Substitutions in a nanobody designed against a TfoX domain protein

The starting design was a 125-residue nanobody that sat with all three CDRs against the strands and adjoining loops of its target, a TfoX domain protein from Hyphomicrobiales. All structures and binding outcomes here were predicted by computer, and none was measured experimentally.

Target sequence: MDEDTIADLFSAFGPVRTRRMFGGRGLYADGLMFAIEVGGTLYLKADADHAALLESRGSVPFSYLAKGAVRTMTGFWSVPEAALDDGDDLAVLARRSLALARAAAAQKPVKKTAARPKKKTPRG

Starting nanobody: QVQLVESGGGLVQAGGSLRLSCAASGSTSRILMMGWYRQAPGKQRELVAAIMNHGQTDYADSVKGRFTISRGNAKNTVYLQMNSLSVEDTAVYYCAAFVLNPRRETRDPDNADYWGQGTQVTVSS

Structure prediction before any mutation:
């Protein structure tokens, strides 16, 4: 899937950047990876609840054949076929995936502010 | 429930070609991988070619460059184009499918969920 096709699919969602990874590419919005593309198939980042919704619409998790195993990544689920033809539907799903990526980034350990005689800095 | 029906087997002269087809029916939306396997008399069944639902393919070393796995437009049919056949390719060829199993994230590729009944390929010299 070329970058023009990705930009068109996500036009209602907003700007998407891509980076090569693992035989495919990561899709980024606001510097956060919210989806991946492998072999022309898009997979959205999902927690258990988002995955259950996507599964109910016919989505499956990303799977691959690695040395000696068939492996499944349950954190990434395919875009439902109906959403590939409906940019507003895809945008709703993608915003939820981006929100999950944002929440995951916020859960990374931050140094506790010991005291605030000076200004608070999140990681400067 | 998935049913797999193979077709396209038969007798062919060495150097010849065959194209196998496998049609999947039933609850096919959850298929993650389909593959072709073969079993020659006195040998264990072996993976020949696999195709993931996203199109990634893999091949046994013995068939690379000669065999091609592909998928039909509806993604419920897979094909195995077999070129430059030799007597060592004589076997029963089986279609197989892996479906989503939420309790198994790592699976043995030889342990598919569904199997076809097999189609005989015989290569004569």
């Amino acid at each position: 899937m070329d970058e023009d096709t990705i930009a068109d699919l996500f036009s209602a969602f907003g700007p998407v950047r891509t980076r090569r990874m693992f035989g495919g590419r990561g899709l980024y919005a606001d510097g956060l990876m919210f989806a991946i593309e492998v072999g022309g198939t898009l997979y959205l980042k999902a927690d258990a609840d988002h995955a259950a919704l996507l599964e109910s619409r016919g989505s499956v998790p990303f799977s691959y054949l690695a040395k000696g195993a068939v492996r499944t990544m349950t954190g990434f689920w395919s875009v439902p076929e109906a959403a590939l033809d409906d940019g507003d539907d895809l945008a709703v799903l993608a915003r939820r995936s981006l929100a999950l990526a944002r929440a995951a980034a916020a859960q990374k350990p931050v140094k506790k502010t010991a005291a605030r005689p000076k200004k608070k800095t999140p990681r400067g | 429930q998935v049913q797999l029906v193979e077709s396209g087997g038969g007798l062919v002269q060495a150097g010849g070609s065959l194209r196998l087809s496998c049609a999947a029916s039933g609850s096919t939306s959850r298929i993650l991988m389909m593959g072709w396997y073969r079993q020659a008399p006195g040998k264990q069944r072996e993976l020949v070619a696999a195709i993931m639902n996203h199109g990634q393919t893999d091949y046994a070393d013995s068939v690379k460059g000669r065999f091609t796995i592909s998928r039909g437009n509806a993604k419920n049919t897979v094909y195995l184009q077999m070129n430059s056949l030799s007597v060592e390719d004589t076997a029963v060829y089986y279609c197989a499918a892996f479906v989503l199993n939420p309790r198994r994230e790592t699976r043995d590729p030889d342990n598919a969920d569904y199997w076809g009944q097999g189609t005989q390929v015989t290569v004569s010299s």

Numbering is sequential along each chain and follows no antibody scheme. In CDR1, Arg30 formed a salt bridge with target Glu55, while Leu32 and Met33 rested on target Val60 and Val70. In CDR2, Met52 lay against target Ser63 and Tyr64, and Asp58 against target Leu65. Binder His54 met target Val38, Tyr43 and Phe62 and hydrogen-bonded to the backbone of target Ser63.

In CDR3, Glu105 and Arg107 made backbone-to-backbone hydrogen bonds with target Thr72 and Val70, and Glu105 and Thr106 bonded to target Thr74 and Arg71. Binder Phe98, Leu100 and Pro109 covered target Val70, Pro61 and Gly68, respectively. Each variant was built on and compared with the best design so far, called the parent.

Following M52L, Q56Y and E105P, the target was predicted to be bound worse than by the starting design. Besides altering the contact residues Met52 and Glu105, this replaced a glutamine that had only grazed target Tyr64 and Leu65. The variant could not be placed reliably, so there were no new contacts to explain the loss.

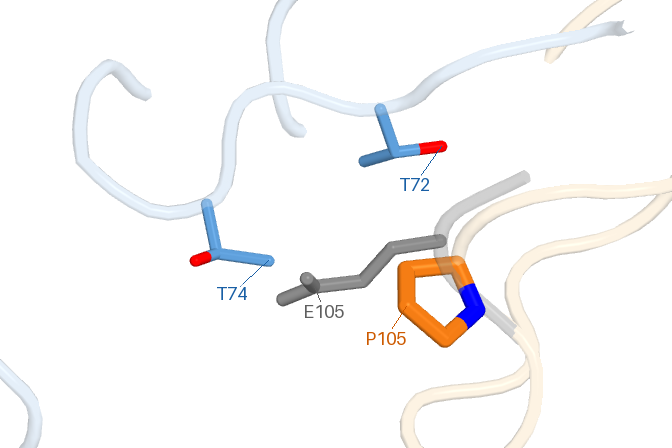
E105P near target Thr72 and Thr74, with the old side chain gray, the new one orange and target residues blue. Only one of the repeated predictions is pictured each time, with dashes for its possible hydrogen bonds; the text counts only contacts that most of the models share.

The D58Y substitution greatly boosted predicted affinity. The tyrosine lay against target Leu65, as the aspartate had, and also hydrogen-bonded to its backbone. Elsewhere, binder Gln56 gained a bond to the backbone of target Gly23 and contact with target Val38, and binder Pro109 reached target Leu65. An aromatic ring probably suited that leucine better than a carboxylate, which is costly to shield from water. This variant became the parent.

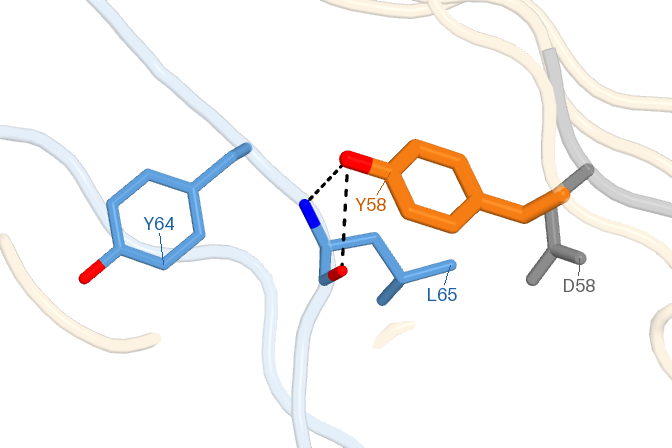
D58Y beside target Tyr64 and Leu65.

The T106I variant's modelled grip was looser than the parent's. The parent's threonine only brushed target Ala69, Val70 and Arg71, whereas isoleucine met target Leu65 and Gly68 and made a backbone bond with the latter. The pose shifted, bringing binder Met33, Met52 and Gln56 to target Leu65 but breaking the contacts of Met33, His54 and Gln56 with target Val70, Tyr43 and Gly23. The rearrangement apparently cost more than it returned.

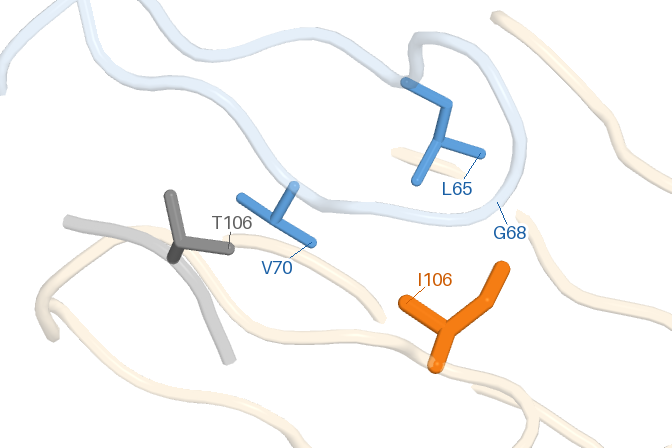
T106I with target Leu65, Gly68 and Val70, the old binder laid onto the new pose.

As a result of R30S, L100I and E105D, predicted affinity fell. Serine gave up the salt bridge to target Glu55, and isoleucine kept target Pro61 while trading Trp77 for Val60. The shorter aspartate retained the backbone bond to target Thr72 but no longer reached Thr74. The missing salt bridge was a plausible cause, though it was not tested alone.

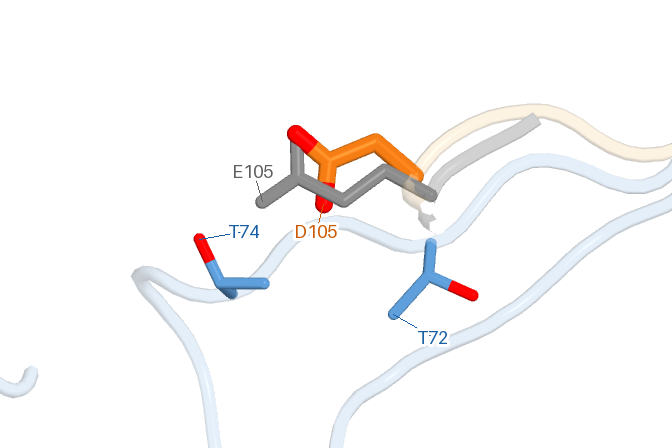
E105D next to target Thr72 and Thr74.

Following A50T, M52W and E105Y, binding was predicted to be far worse, and no trustworthy pose emerged. In the parent, Ala50 had skimmed target Leu65, Met52 had fitted against target Ser63 and Tyr64, and Glu105 had met target Thr72 and Thr74. A rigid tryptophan might have been hard to fit where a flexible methionine lay, but the three effects could not be separated.

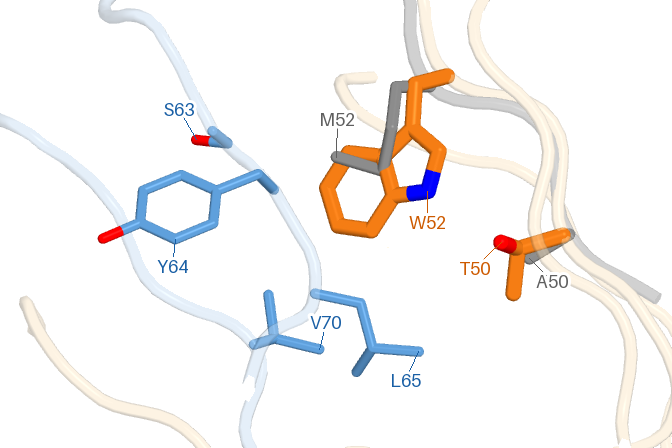
M52W and A50T with target Ser63, Tyr64, Leu65 and Val70.

The R107K substitution severely compromised computed affinity. Lysine preserved both the positive charge and the backbone bond to target Val70, while target Leu65 lost contact with binder Pro109 and gained it with binder Met33. These small changes did not explain so large a drop. Arginine's guanidinium group may have helped shape CDR3 in a way that charge alone could not.

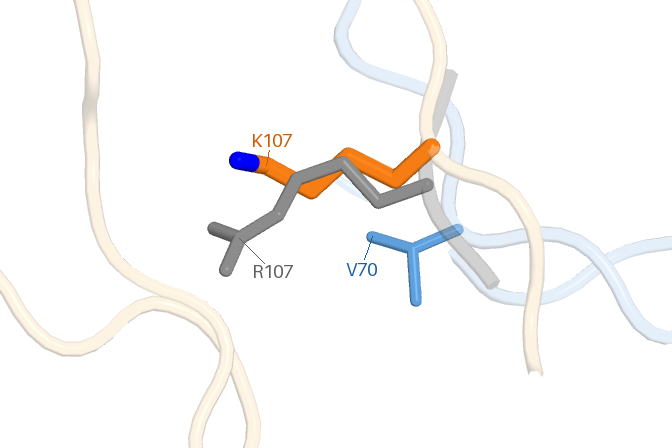
R107K alongside target Val70.

The T106S variant's predicted grip was about as tight as before. Serine, like threonine, made only glancing contact with target Ala69, Val70 and Arg71, so the missing methyl group had probably contributed little. The parent kept its threonine.

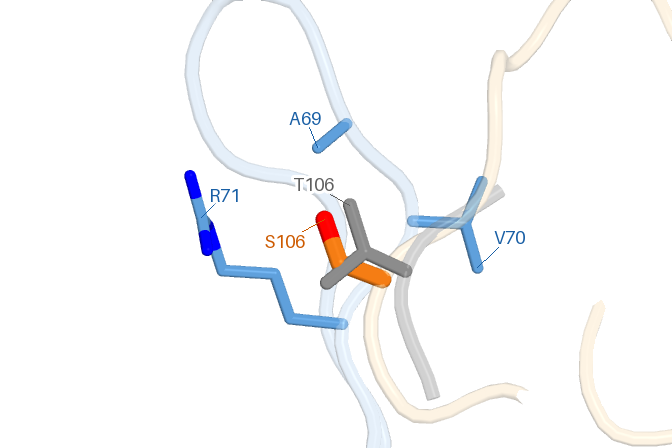
T106S near target Ala69, Val70 and Arg71.

As a result of L100V, predicted affinity rose. Leucine had touched target Pro61 and Trp77, and valine settled on target Val60 and Pro61. The shorter, beta-branched side chain may have fitted this nonpolar patch more neatly. Isoleucine had made the same contacts earlier, but its two companion substitutions obscured its effect. L100V was carried forward with D58Y.

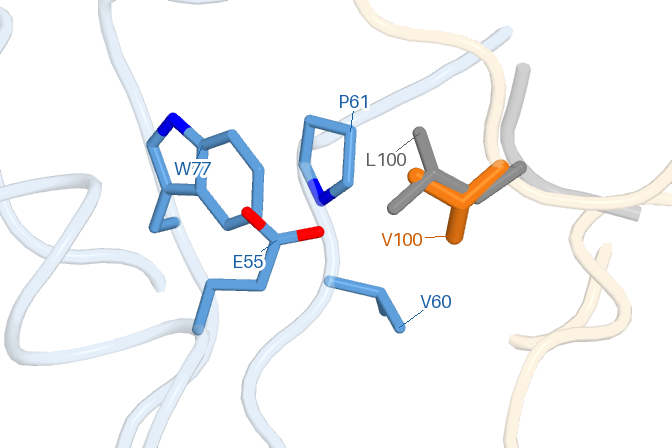
L100V among target Glu55, Val60, Pro61 and Trp77.

Following M52H, V100W and T106G, the target was expected to be bound far worse than by the new parent. No dependable pose was found. Histidine put a polar ring where methionine had met target Ser63 and Tyr64, tryptophan added bulk where valine had met target Val60 and Pro61, and glycine could have loosened CDR3. Any of these might have contributed.

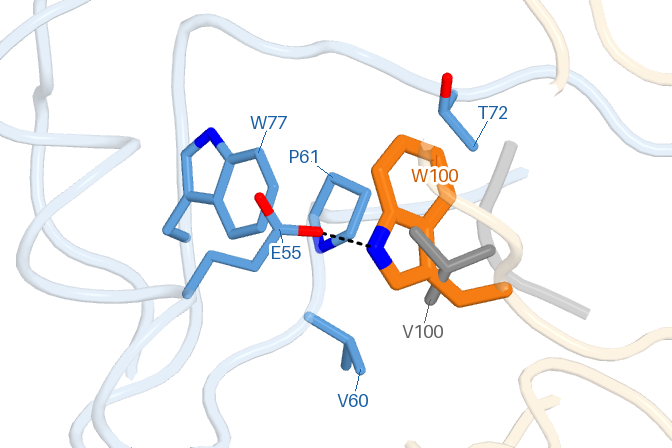
V100W with target Glu55, Val60, Pro61, Thr72 and Trp77.

Together, Q56I, P102L and P109V boosted modelled affinity. Binder Ile56 lost glutamine's bond to target Gly23 and only grazed target Val38 and Gly39. Binder Leu102, however, reached target Trp77, where proline had hardly touched the target. Binder Val109 kept target Gly68, added Leu65 and formed a backbone bond with Gly68, plausibly because valine has the amide hydrogen that proline lacks. Binder Thr106 also settled against target Arg71. No one substitution could take the credit, and all three entered the parent.

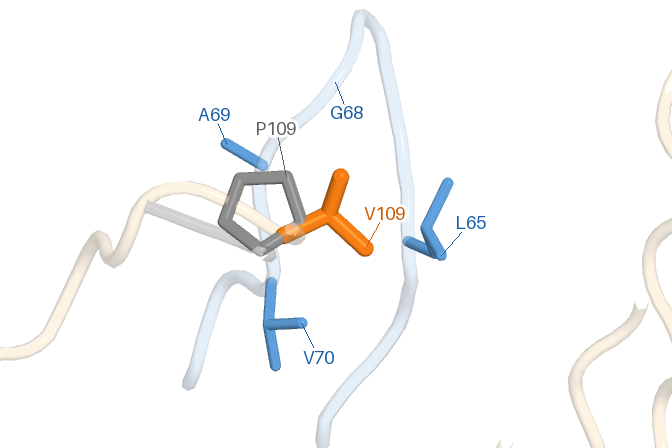
P109V beside target Leu65, Gly68, Ala69 and Val70.

The Y58H variant's computed grip was much the same as the parent's. Histidine stayed against target Leu65 but lost the hydrogen bond to its backbone. This suggested that a ring against the leucine mattered more than the bond. Tyrosine was retained.

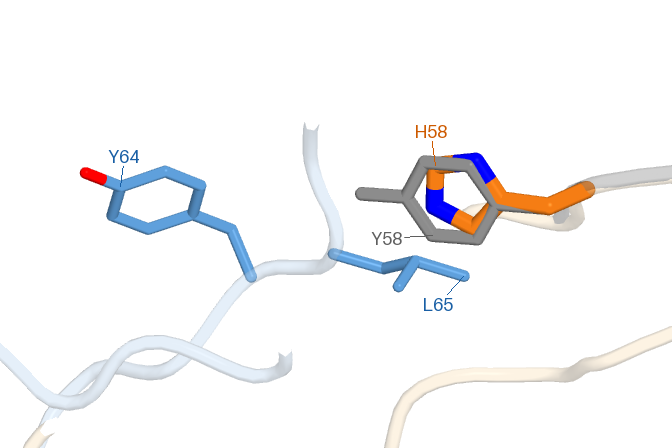
Y58H beside target Tyr64 and Leu65.

With V109A, predicted affinity was neither appreciably gained nor lost. Alanine no longer reached target Leu65 but kept both the packing and the backbone bond with target Gly68. The main chain therefore seemed more important here than side-chain size. Valine stayed in the parent.

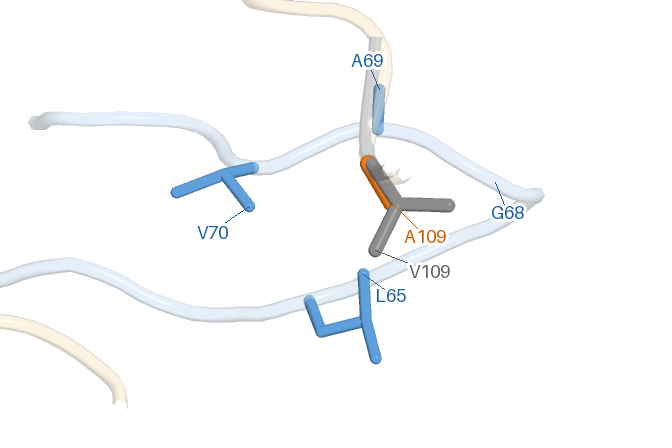
V109A near target Leu65, Gly68, Ala69 and Val70.

Following T106W, the target was predicted to be bound about as well as before. Tryptophan kept threonine's contact with target Arg71 and added Ala69. The site evidently had room for a large ring, but the extra contact brought no clear benefit, and the substitution was not kept.

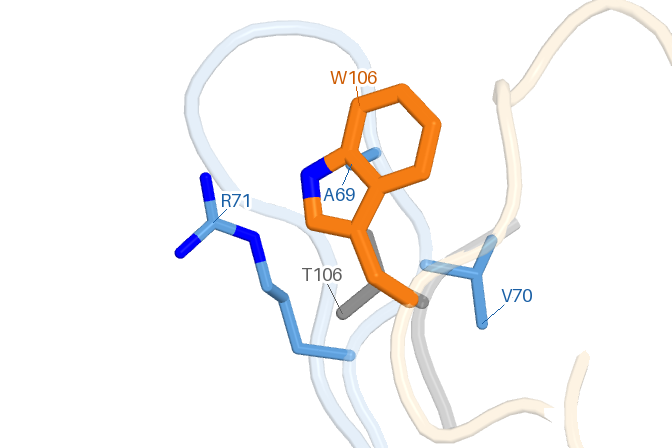
T106W with target Ala69, Val70 and Arg71.

The combination of M52L, V100I and R107F badly compromised predicted affinity. Leucine still lay on target Ser63 and Tyr64, and isoleucine kept target Pro61 while exchanging Val60 for Trp77. Phenylalanine maintained the backbone bond to target Val70 and added packing there, while binder Thr106 lost target Arg71. The contacts hardly accounted for the drop, although R107K had already given reason to suspect the loss of arginine.

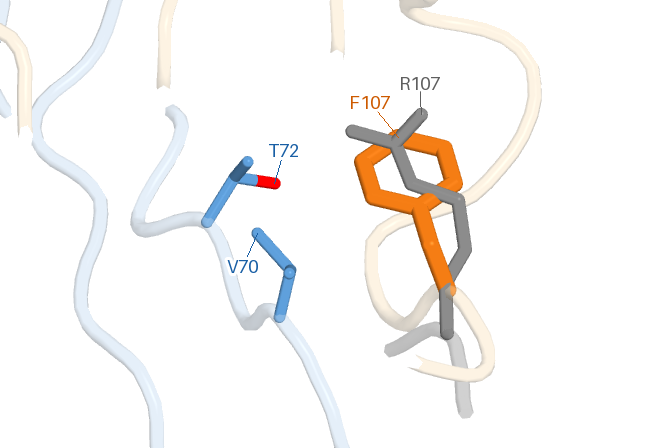
R107F next to target Val70 and Thr72.

With L32G, Y58T and E105S, the modelled grip was looser than before. Glycine gave up leucine's contacts with target Val60 and Ser63, threonine touched target Leu65 without bonding to it, and serine held target Thr72 but lost Thr74. Binder Val100 also left target Val60. New contacts from binder Ile56 to target Gly39 and from binder Thr106 to target Arg71 apparently did not make up for three smaller side chains.

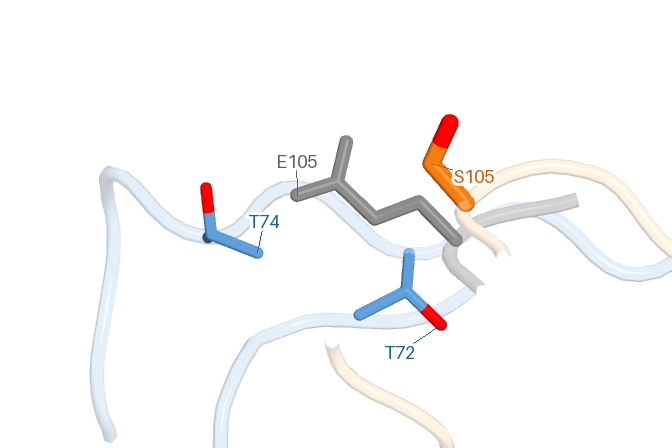
E105S near target Thr72 and Thr74.

As a result of E105P alone, predicted affinity hardly moved, and the parent was unchanged. Proline lost glutamate's hydrogen bond and packing with target Thr74 but kept the backbone bond to Thr72, presumably through its carbonyl. This hinted that the earlier loss with M52L, Q56Y and E105P arose in CDR2, though the parent had changed since.

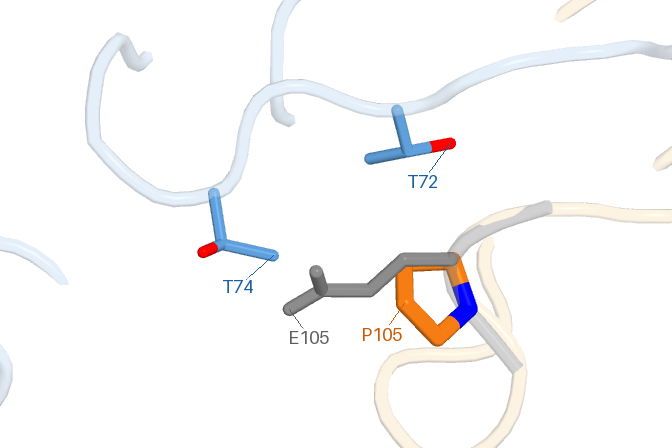
E105P alongside target Thr72 and Thr74.

Following L32W, the target was predicted to be bound far worse. Leucine had rested on target Val60 and Ser63, whereas tryptophan lay across Ser63, Tyr64 and Val70. Binder Met33 lost target Val70, binder Met52 lost target Ser63, and binder Tyr58 lost its bond to target Leu65. The large ring seemed to crowd its neighbours off surface they already covered.

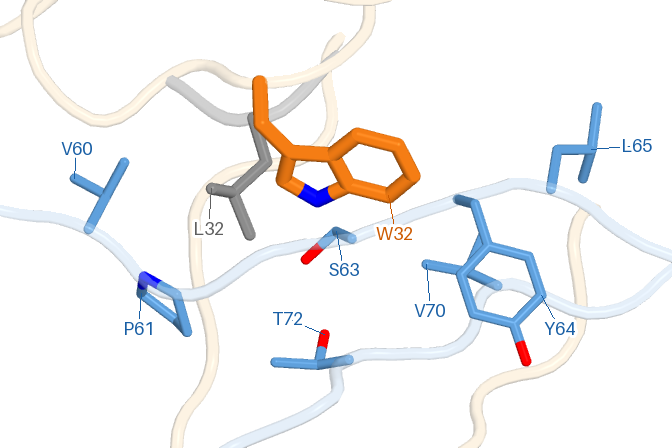
L32W among target Val60, Pro61, Ser63, Tyr64, Leu65, Val70 and Thr72.

The M52Y, E105Q and R107M substitutions sharply reduced computed affinity. Tyrosine kept methionine's contacts and added packing and a hydrogen bond at target Leu65, while binder Tyr58 lost its own bond there. Glutamine swapped a hydrogen bond to target Thr74 for another to Thr72, and the new methionine added packing to the backbone bond with target Val70. Competition within CDR2 or removal of the arginine might have outweighed these additions, and the parent stood.

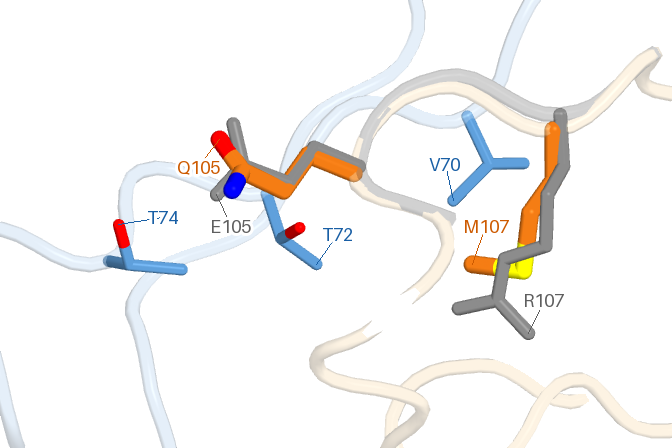
E105Q and R107M with target Val70, Thr72 and Thr74.

The best design overall carried Q56I, D58Y, L100V, P102L and P109V. It was predicted to bind far better than the start, and its interface was modelled with confidence.

Final nanobody: QVQLVESGGGLVQAGGSLRLSCAASGSTSRILMMGWYRQAPGKQRELVAAIMNHGITYYADSVKGRFTISRGNAKNTVYLQMNSLSVEDTAVYYCAAFVVNLRRETRDVDNADYWGQGTQVTVSS

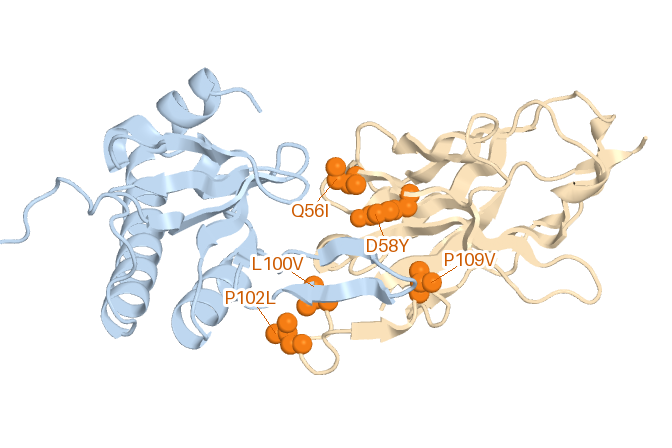
The whole final complex, with the target pale blue, the binder pale orange and side chains that differ from the start as orange spheres.

For this target, the predictions favored a CDR3 that paired its backbone at positions 105, 107 and 109 with target Thr72, Val70 and Gly68, supported by nonpolar packing. The clearest side-chain preferences in the binder were a ring at 58 against target Leu65, a compact valine at 100 against target Val60 and Pro61, and arginine at 107, where even lysine fell far short. Leucine at 102 on target Trp77 and replacement of the proline at 109 were favored as part of a group. Binder 105 tolerated proline, 109 alanine, and 106 serine or tryptophan, though not isoleucine.

The predictions also favored keeping binder Leu32 and Met52 around target Ser63, and binder Arg30 opposite target Glu55, although Met52 and Arg30 were changed only in combinations. Binder Met33, His54 and Phe98 remained in the interface but were never varied. The changes to avoid were removing binder Arg107, putting a bulky ring at binder position 32, and adding contacts that displaced those the neighbouring residues already made.